The binder covers a surface of the bacterial UPF0102 protein CPT85_09240 made up of helical segments, neighboring strand residues and the loops around them. It is a 70-residue minibinder with two helices.

Target sequence: MPSNHANKITGRLGEDIACNFLEKLGYKILAKNYRYSRFAEIDIVAKDKDTIVFTEVKTRYGTNFGHPFEAVNHKKLLNIFKAGLYYLQNNKEYYKRYRIDIVSVILNAQNTTQDIEPVIEHLKDVSLN

Starting binder sequence: ETPEEAGERFFADWGSRARALLRRFREAGGGPLTPEQRAEFRQFMREFHPAHREFMQEMMQRAQEERRAQ

Predicted starting complex, target first:
Amino acid sequence: MPSNHANKITGRLGEDIACNFLEKLGYKILAKNYRYSRFAEIDIVAKDKDTIVFTEVKTRYGTNFGHPFEAVNHKKLLNIFKAGLYYLQNNKEYYKRYRIDIVSVILNAQNTTQDIEPVIEHLKDVSLN
Amino acid sequence: ETPEEAGERFFADWGSRARALLRRFREAGGGPLTPEQRAEFRQFMREFHPAHREFMQEMMQRAQEERRAQ
């Protein structure tokens, strides 16, 4: 059965939307889907002035913004951290500041109204949220 | 200790603290957070954010310095 095909398409859409959002904020996109291992990857590596930004993209449906506890995933943060270390060890550009951001792309699943723009929540320098 | 090993320790420690906090909230009745629980969570985040920021800065700086030394 095609159990994950729709989820993969939705994830790619969410990532594209997040990239456009970050570019509109003035960030420079340095890499997408950067992998250190099967479980350690960064959805978007971006630059905000002198800060390298390791970005996790979450795609959600409807108005469910989740509880604060749902945003916290220490194992995911560790894996992003590991992939970030690898990125810095294999790229020559120097960055003075480093952070992890979460970009939540909320797609309107309210009965498939097709022209409704997604809602974006940007959690700058998130940790346990 | 390598930055990767330090990361494992850092996130295990803070993860354990977060899980303990969340468990207390569930045991007190797992619905929406009370104002007191929201304040406690906010205080936890106020402690975590500076620690995480400093940790990230130190580890990423070391990784870049190791690269340049090669």
């Amino acid at each position: 059965m095609p159990s994950n095909h729709a989820n993969k398409i939705t994830g790619r859409l969410g990532e594209d939307i997040a990239c456009n959002f970050l570019e509109k904020l003035g960030y420079k996109i340095l890499a997408k889907n950067y992998r250190y291992s099967r479980f350690a990857e960064i959805d978007i590596v971006a630059k905000d002035k002198d800060t390298i930004v390791f970005t996790e993209v979450k795609t959600r449906y409807g108005t469910n913004f989740g509880h604060p506890f749902e945003a916290v995933n220490h194992k995911k943060l560790l894996n992003i951290f590991k992939a970030g270390l690898y990125y810095l060890q294999n790229n020559k550009e120097y960055y003075k500041r480093y952070r992890i951001d979460i970009v939540s792309v909320i797609l309107n699943a309210q009965n498939t109204t097709q022209d409704i723009e997604p809602v974006i929540e940007h959690l700058k320098d998130v940790s346990l949220n | 200790e390598t930055p990767e090993e330090a990361g494992e320790r850092f996130f295990a420690d803070w993860g354990s603290r977060a899980r303990a906090l969340l468990r207390r909230f569930r045991e007190a009745g797992g619905g929406p957070l009370t104002p007191e629980q929201r304040a406690e969570f906010r205080q936890f985040m106020r402690e975590f954010h500076p620690a995480h920021r400093e940790f990230m800065q130190e580890m990423m700086q070391r990784a870049q310095e190791e690269r340049r030394a090669q």

Each step makes changes to the incumbent, the best design so far, and is compared with it. All structures and outcomes come from computation, not from experiment. Residues belong to the binder unless marked as the target's.

## Step 1

Q: What does F44S/M45L do in helix 2?

A: It is predicted to be harmless but no real help, so the starting design remains the incumbent. Neither F44 nor S44 touches the target steadily, and L45 gives up methionine's contact with target N129, which appears dispensable here.

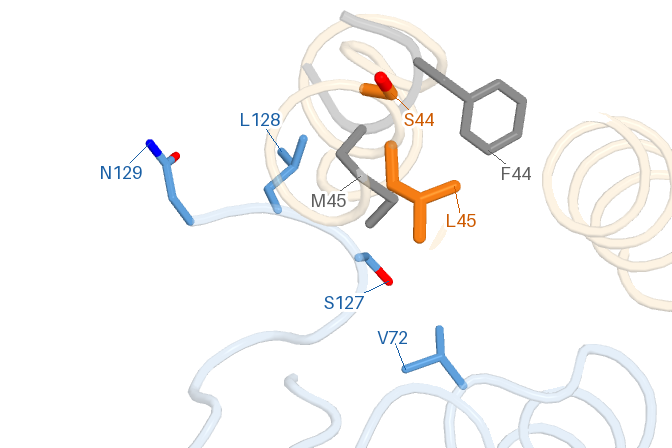
F44S/M45L near target V72, S127, L128 and N129, with old side chains gray, new ones orange and target residues blue. The close-ups each come from a single predicted structure, whose polar contacts are dashed; the discussion ignores those that don't recur across predictions.

## Step 2

Q: How does P3F/F11R fare in helix 1?

A: Predicted affinity decreases sharply, and the pair is dropped. P3 rests on target L85, and F11 on target L77, L78 and F81. The variant cannot be placed reliably; a charge facing that hydrophobic patch is one plausible cause.

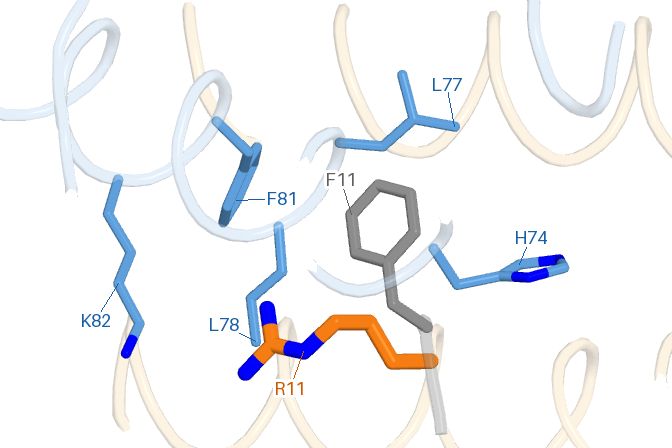
F11R overlaid on the incumbent's pose, beside target L77, L78 and F81.

## Step 3

Q: What follows from F55M/Q64I in helix 2?

A: The pair is predicted to be very harmful and is set aside. F55 lies against target F81, while Q64 hydrogen-bonds to target Y98 and the backbone of target Y95. Isoleucine's side chain cannot make those bonds, although the variant's actual contacts are uncertain.

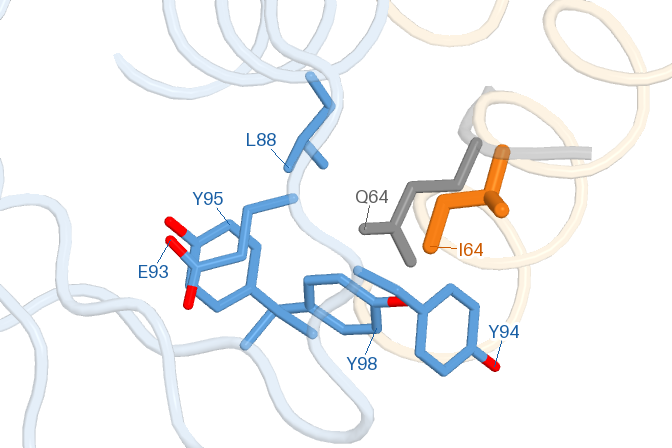
Q64I overlaid on the incumbent's pose, beside target Y94, Y95 and Y98.

## Step 4

Q: And G15M/F48Y, one change in each helix?

A: This is predicted to diminish binding greatly, so the incumbent stays. G15 grazes target H74, and F48 meets target S127. Both replacements add bulk and might crowd the interface, but no dependable pose is available to confirm it.

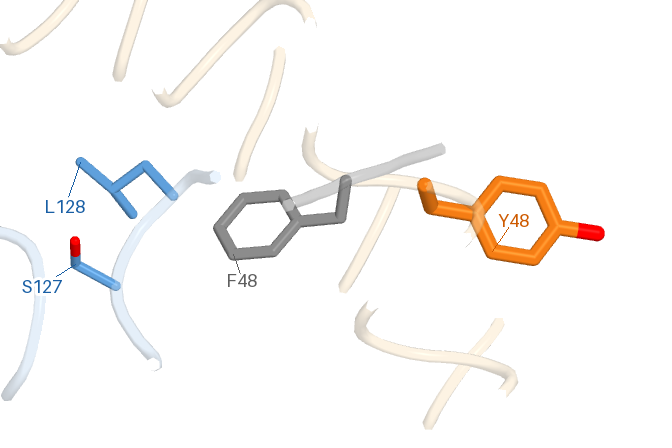
F48Y with target S127 and L128.

## Step 5

Q: What happens with W14T/R67Y?

A: Predicted affinity decreases, and neither change is kept. W14 in helix 1 only brushes target H74, whereas R67, late in helix 2, hydrogen-bonds to the target backbone at L88, N91, K92 and E93. With the variant's placement unresolved, the cause stays open.

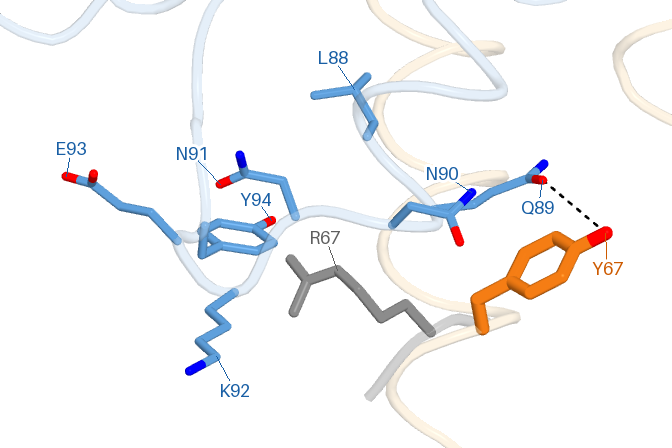
R67Y alongside target residues L88 through Y94.

## Step 6

Q: How does helix 2 respond to F48L/R68K?

A: A large decrease in predicted affinity rules the pair out, and no trustworthy pose emerges. R68 has no stable target partner, so suspicion falls more on removing the F48 ring from beside target S127.

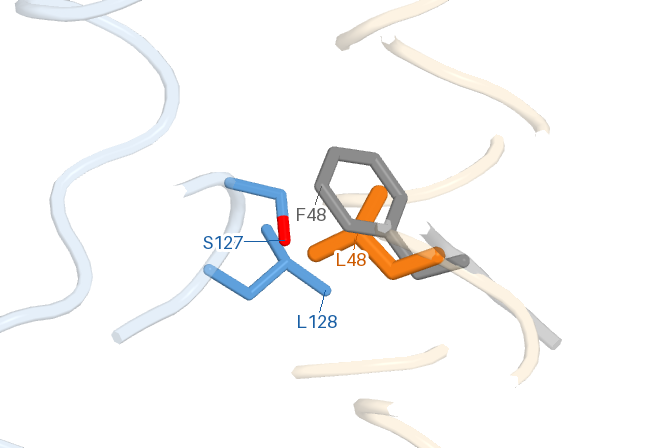
F48L overlaid on the incumbent's pose, near target S127 and L128.

## Step 7

Q: What does H49R/M56F do in the middle of helix 2?

A: It is predicted to boost binding greatly and becomes the incumbent. F56 keeps methionine's contacts with target F81 and I100 and adds target F54, Y98 and R99, suggesting that the ring fills this largely hydrophobic site better. R49 trades histidine's hydrogen bond to target S127 for one to the backbone of target N129. Either change could drive the gain.

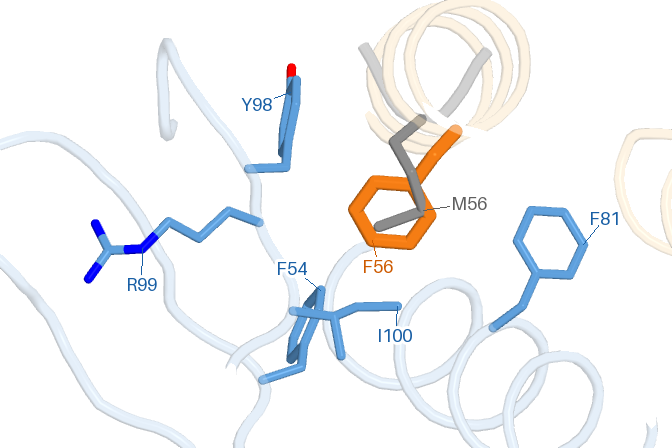
M56F among target F54, F81, Y98, R99 and I100.

## Step 8

Q: What is the effect of R67A alone?

A: The change is predicted to be helpful and is carried forward. Arginine's hydrogen bonds to the target backbone at L88, N91 and K92 disappear, leaving alanine against target Q89. Those losses do not explain the gain; perhaps immobilizing and desolvating arginine costs more than its bonds return.

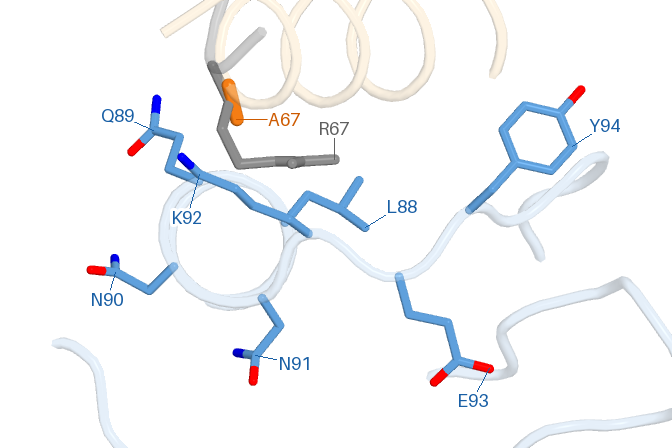
R67A alongside target residues L88 through Y94.

## Step 9

Q: How does L33P/F56M compare?

A: Predicted affinity decreases, so the incumbent holds. In the connecting loop, P33 keeps leucine's contact with target F69 and adds target P68. M56 no longer reaches target F54, consistent with a role for the phenylalanine ring, though the proline may also matter.

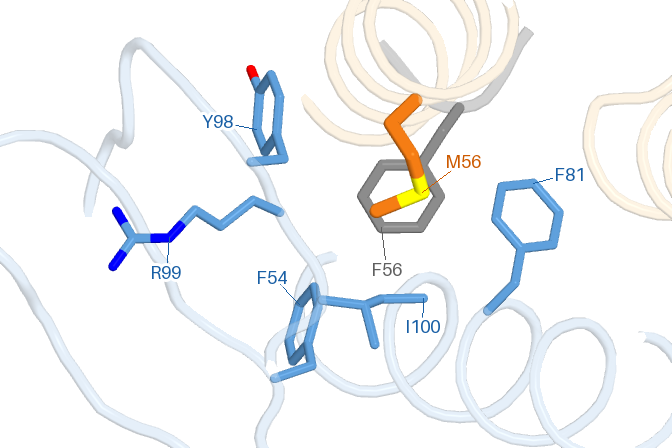
F56M among target F54, F81, Y98, R99 and I100.

## Step 10

Q: What about F11E by itself?

A: It is predicted to be severely harmful and is discarded. F11 sits against target H74, L77, L78 and F81, and with glutamate the binder has no well-defined placement. This mostly nonpolar patch probably offers little compensation for burying a charge.

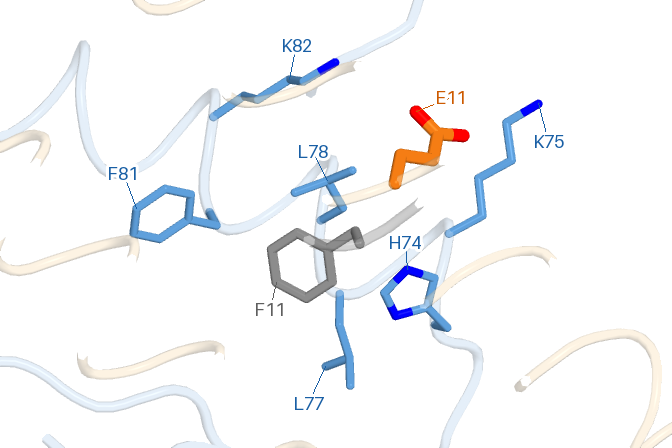
F11E near target H74, L77, L78 and F81.

## Step 11

Q: Where does F56H/Q70L lead?

A: It leads to a steep decrease in predicted affinity and is not retained. The bound arrangement is uncertain. Because the terminal Q70 hardly meets target K92, the likelier cause is a smaller, polar ring replacing F56 among target F54, F81 and I100.

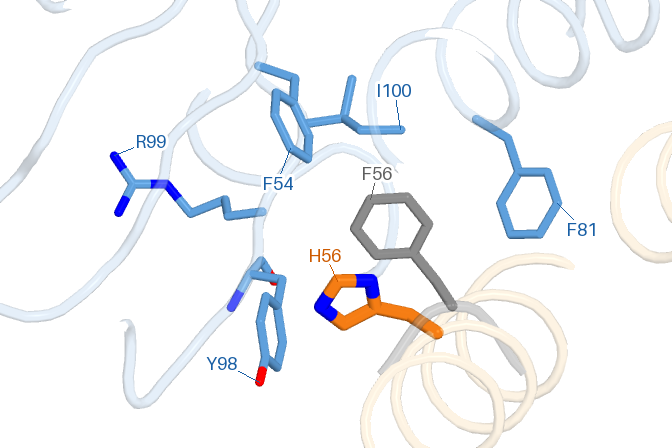
F56H overlaid on the incumbent's pose, among target F54, F81, Y98 and I100.

## Step 12

Q: What comes of R49E/Q57N in helix 2?

A: The pair is predicted to diminish binding strongly, and the incumbent stands. E49 loses arginine's hold on target N129 and only skims target S127, while the shorter N57 loses the hydrogen bond to target Y98's backbone. Reduced reach and reversed charge may both contribute.

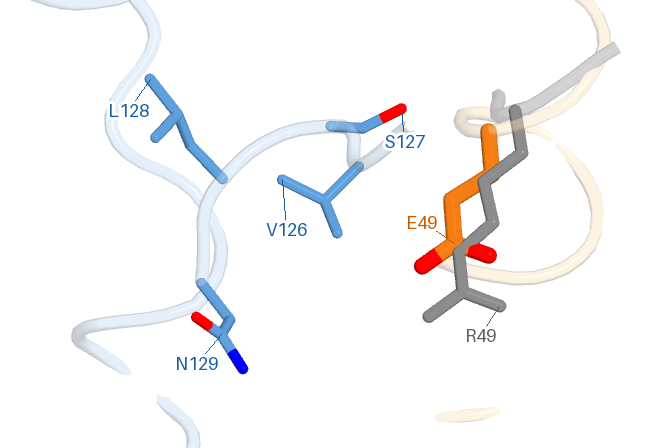
R49E beside target V126, S127, L128 and N129.

## Step 13

Q: How does F41W/M60Y fare in the same helix?

A: Predicted affinity decreases greatly, and both changes are dropped. F41 touches target F69 and V72, while M60 nestles among target F54, F81, G84, L85, L88 and Y98. The bulkier replacements may not fit, though the modelled pose is too doubtful to tell.

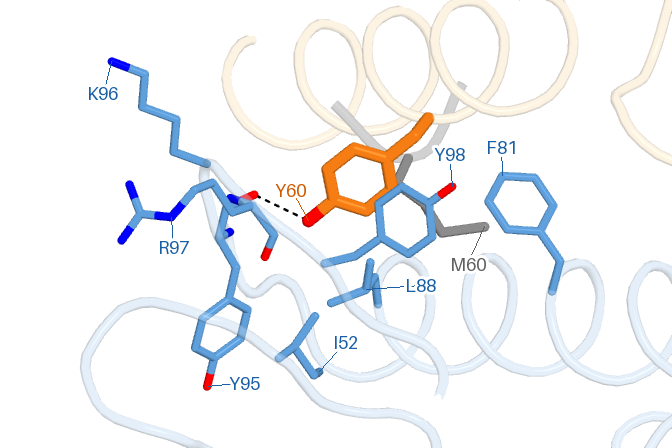
M60Y with target F81, L88, Y95 and Y98.

## Step 14

Q: What does E4F/A18Q do in helix 1?

A: Predicted affinity increases, making this the incumbent. E4 touches only target K82, whereas F4 also covers target Y36, L85 and Q89. Where alanine scarcely reaches, Q18 lies against target A71, V72 and H74 and hydrogen-bonds to that valine's backbone. Extra buried surface and the new bond could each help.

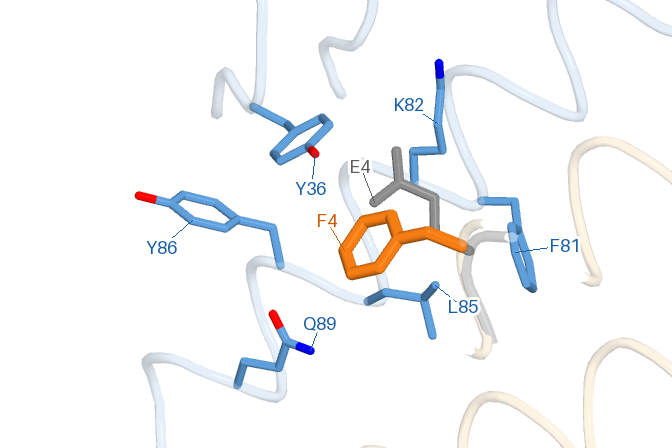
E4F among target Y36, K82, L85 and Q89.

## Step 15

Q: What happens with G15Y/M60I?

A: The pair is predicted to be very harmful and is left behind. Y15 makes fuller contact with target H74 than glycine does, but I60 retains only target L88 and Y98. Branched isoleucine seems unable to follow methionine toward target F54 and F81.

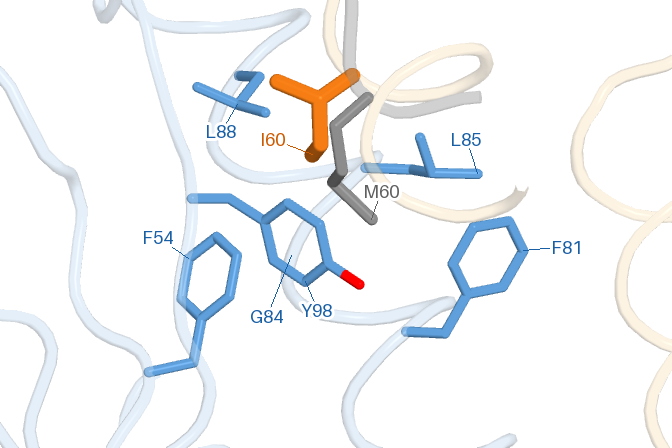
M60I with target F54, F81, G84, L85, L88 and Y98.

## Step 16

Q: How does F11I/F56Y compare?

A: It is predicted to diminish binding substantially, so the incumbent stays. I11 gains target H74 but loses target F81, and Y56 loses target R99. Removing an aromatic contact or bringing a hydroxyl into a nonpolar site could account for the drop.

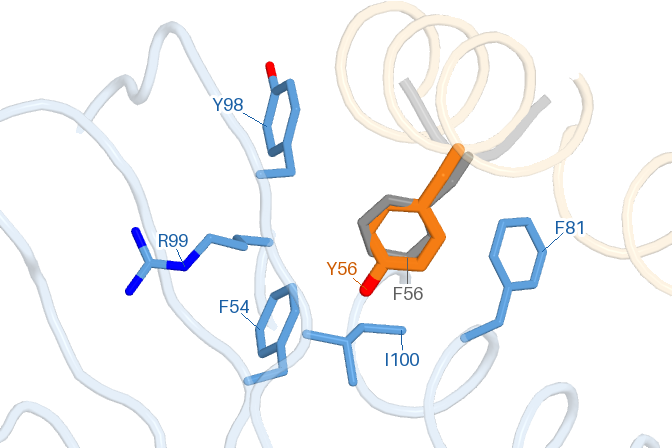
F56Y among target F54, F81, Y98, R99 and I100.

## Step 17

Q: And F11Y/M60H?

A: Predicted affinity decreases markedly, and neither change is adopted. Y11 keeps phenylalanine's partners. H60 hydrogen-bonds to target Y95 and Y98 but abandons target F54, F81, G84 and L85, suggesting that polar bonds are a poor exchange for this packing.

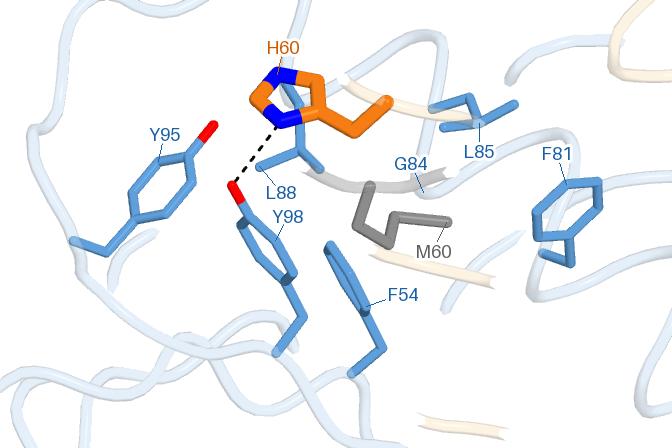
M60H with target F54, F81, L85, Y95 and Y98.

## Step 18

Q: What follows from Q18A/Q70W?

A: The pair is predicted to be harmful and is not kept. A18 loses the packing on target A71 and V72 along with the backbone hydrogen bond. W70 finds no lasting partner where glutamine had grazed target K92. This supports a role for Q18 without isolating it.

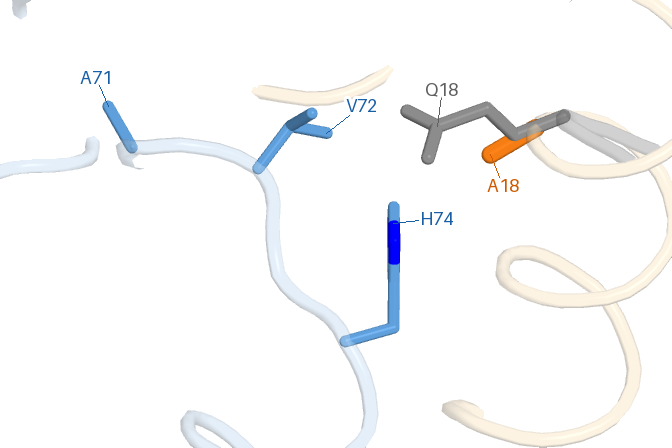
Q18A beside target A71, V72 and H74.

## The design and its target

The best design overall comes from step 14. It carries E4F/A18Q/H49R/M56F/R67A, and its predicted affinity is far above the start's.

Final binder sequence: ETPFEAGERFFADWGSRQRALLRRFREAGGGPLTPEQRAEFRQFMREFRPAHREFFQEMMQRAQEEARAQ

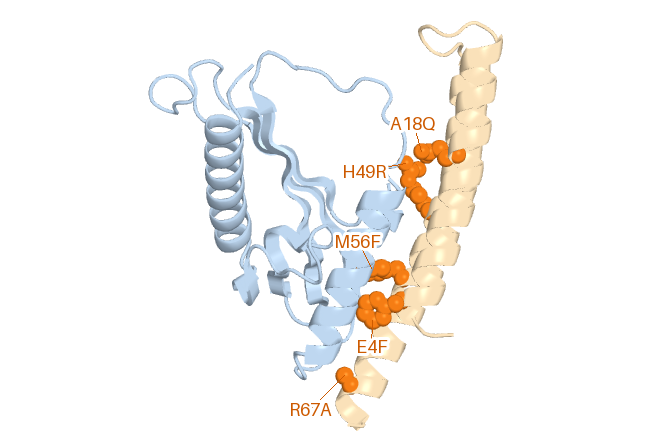
The whole final complex, with the target pale blue, the binder pale orange and side chains that differ from the start as orange spheres.

The predictions favor a hydrophobic core around target F81: phenylalanine at binder position 11 against the target helix, phenylalanine at 56 reaching the strands, and flexible methionine at 60 between helix and strands. Around that core they favor phenylalanine at 4 and 48, long polar side chains at 18, 49, 57 and 64, and small alanine at 67. Only F11E and R67A are tested alone, so the other preferences are inferred from paired changes.

The predictions argue against a charge at position 11, polar rings at 56, branched or aromatic side chains at 60, an acid at 49 and possibly bulk at 15. Above all, they favor keeping the hydrophobic packing intact over exchanging it for extra hydrogen bonds.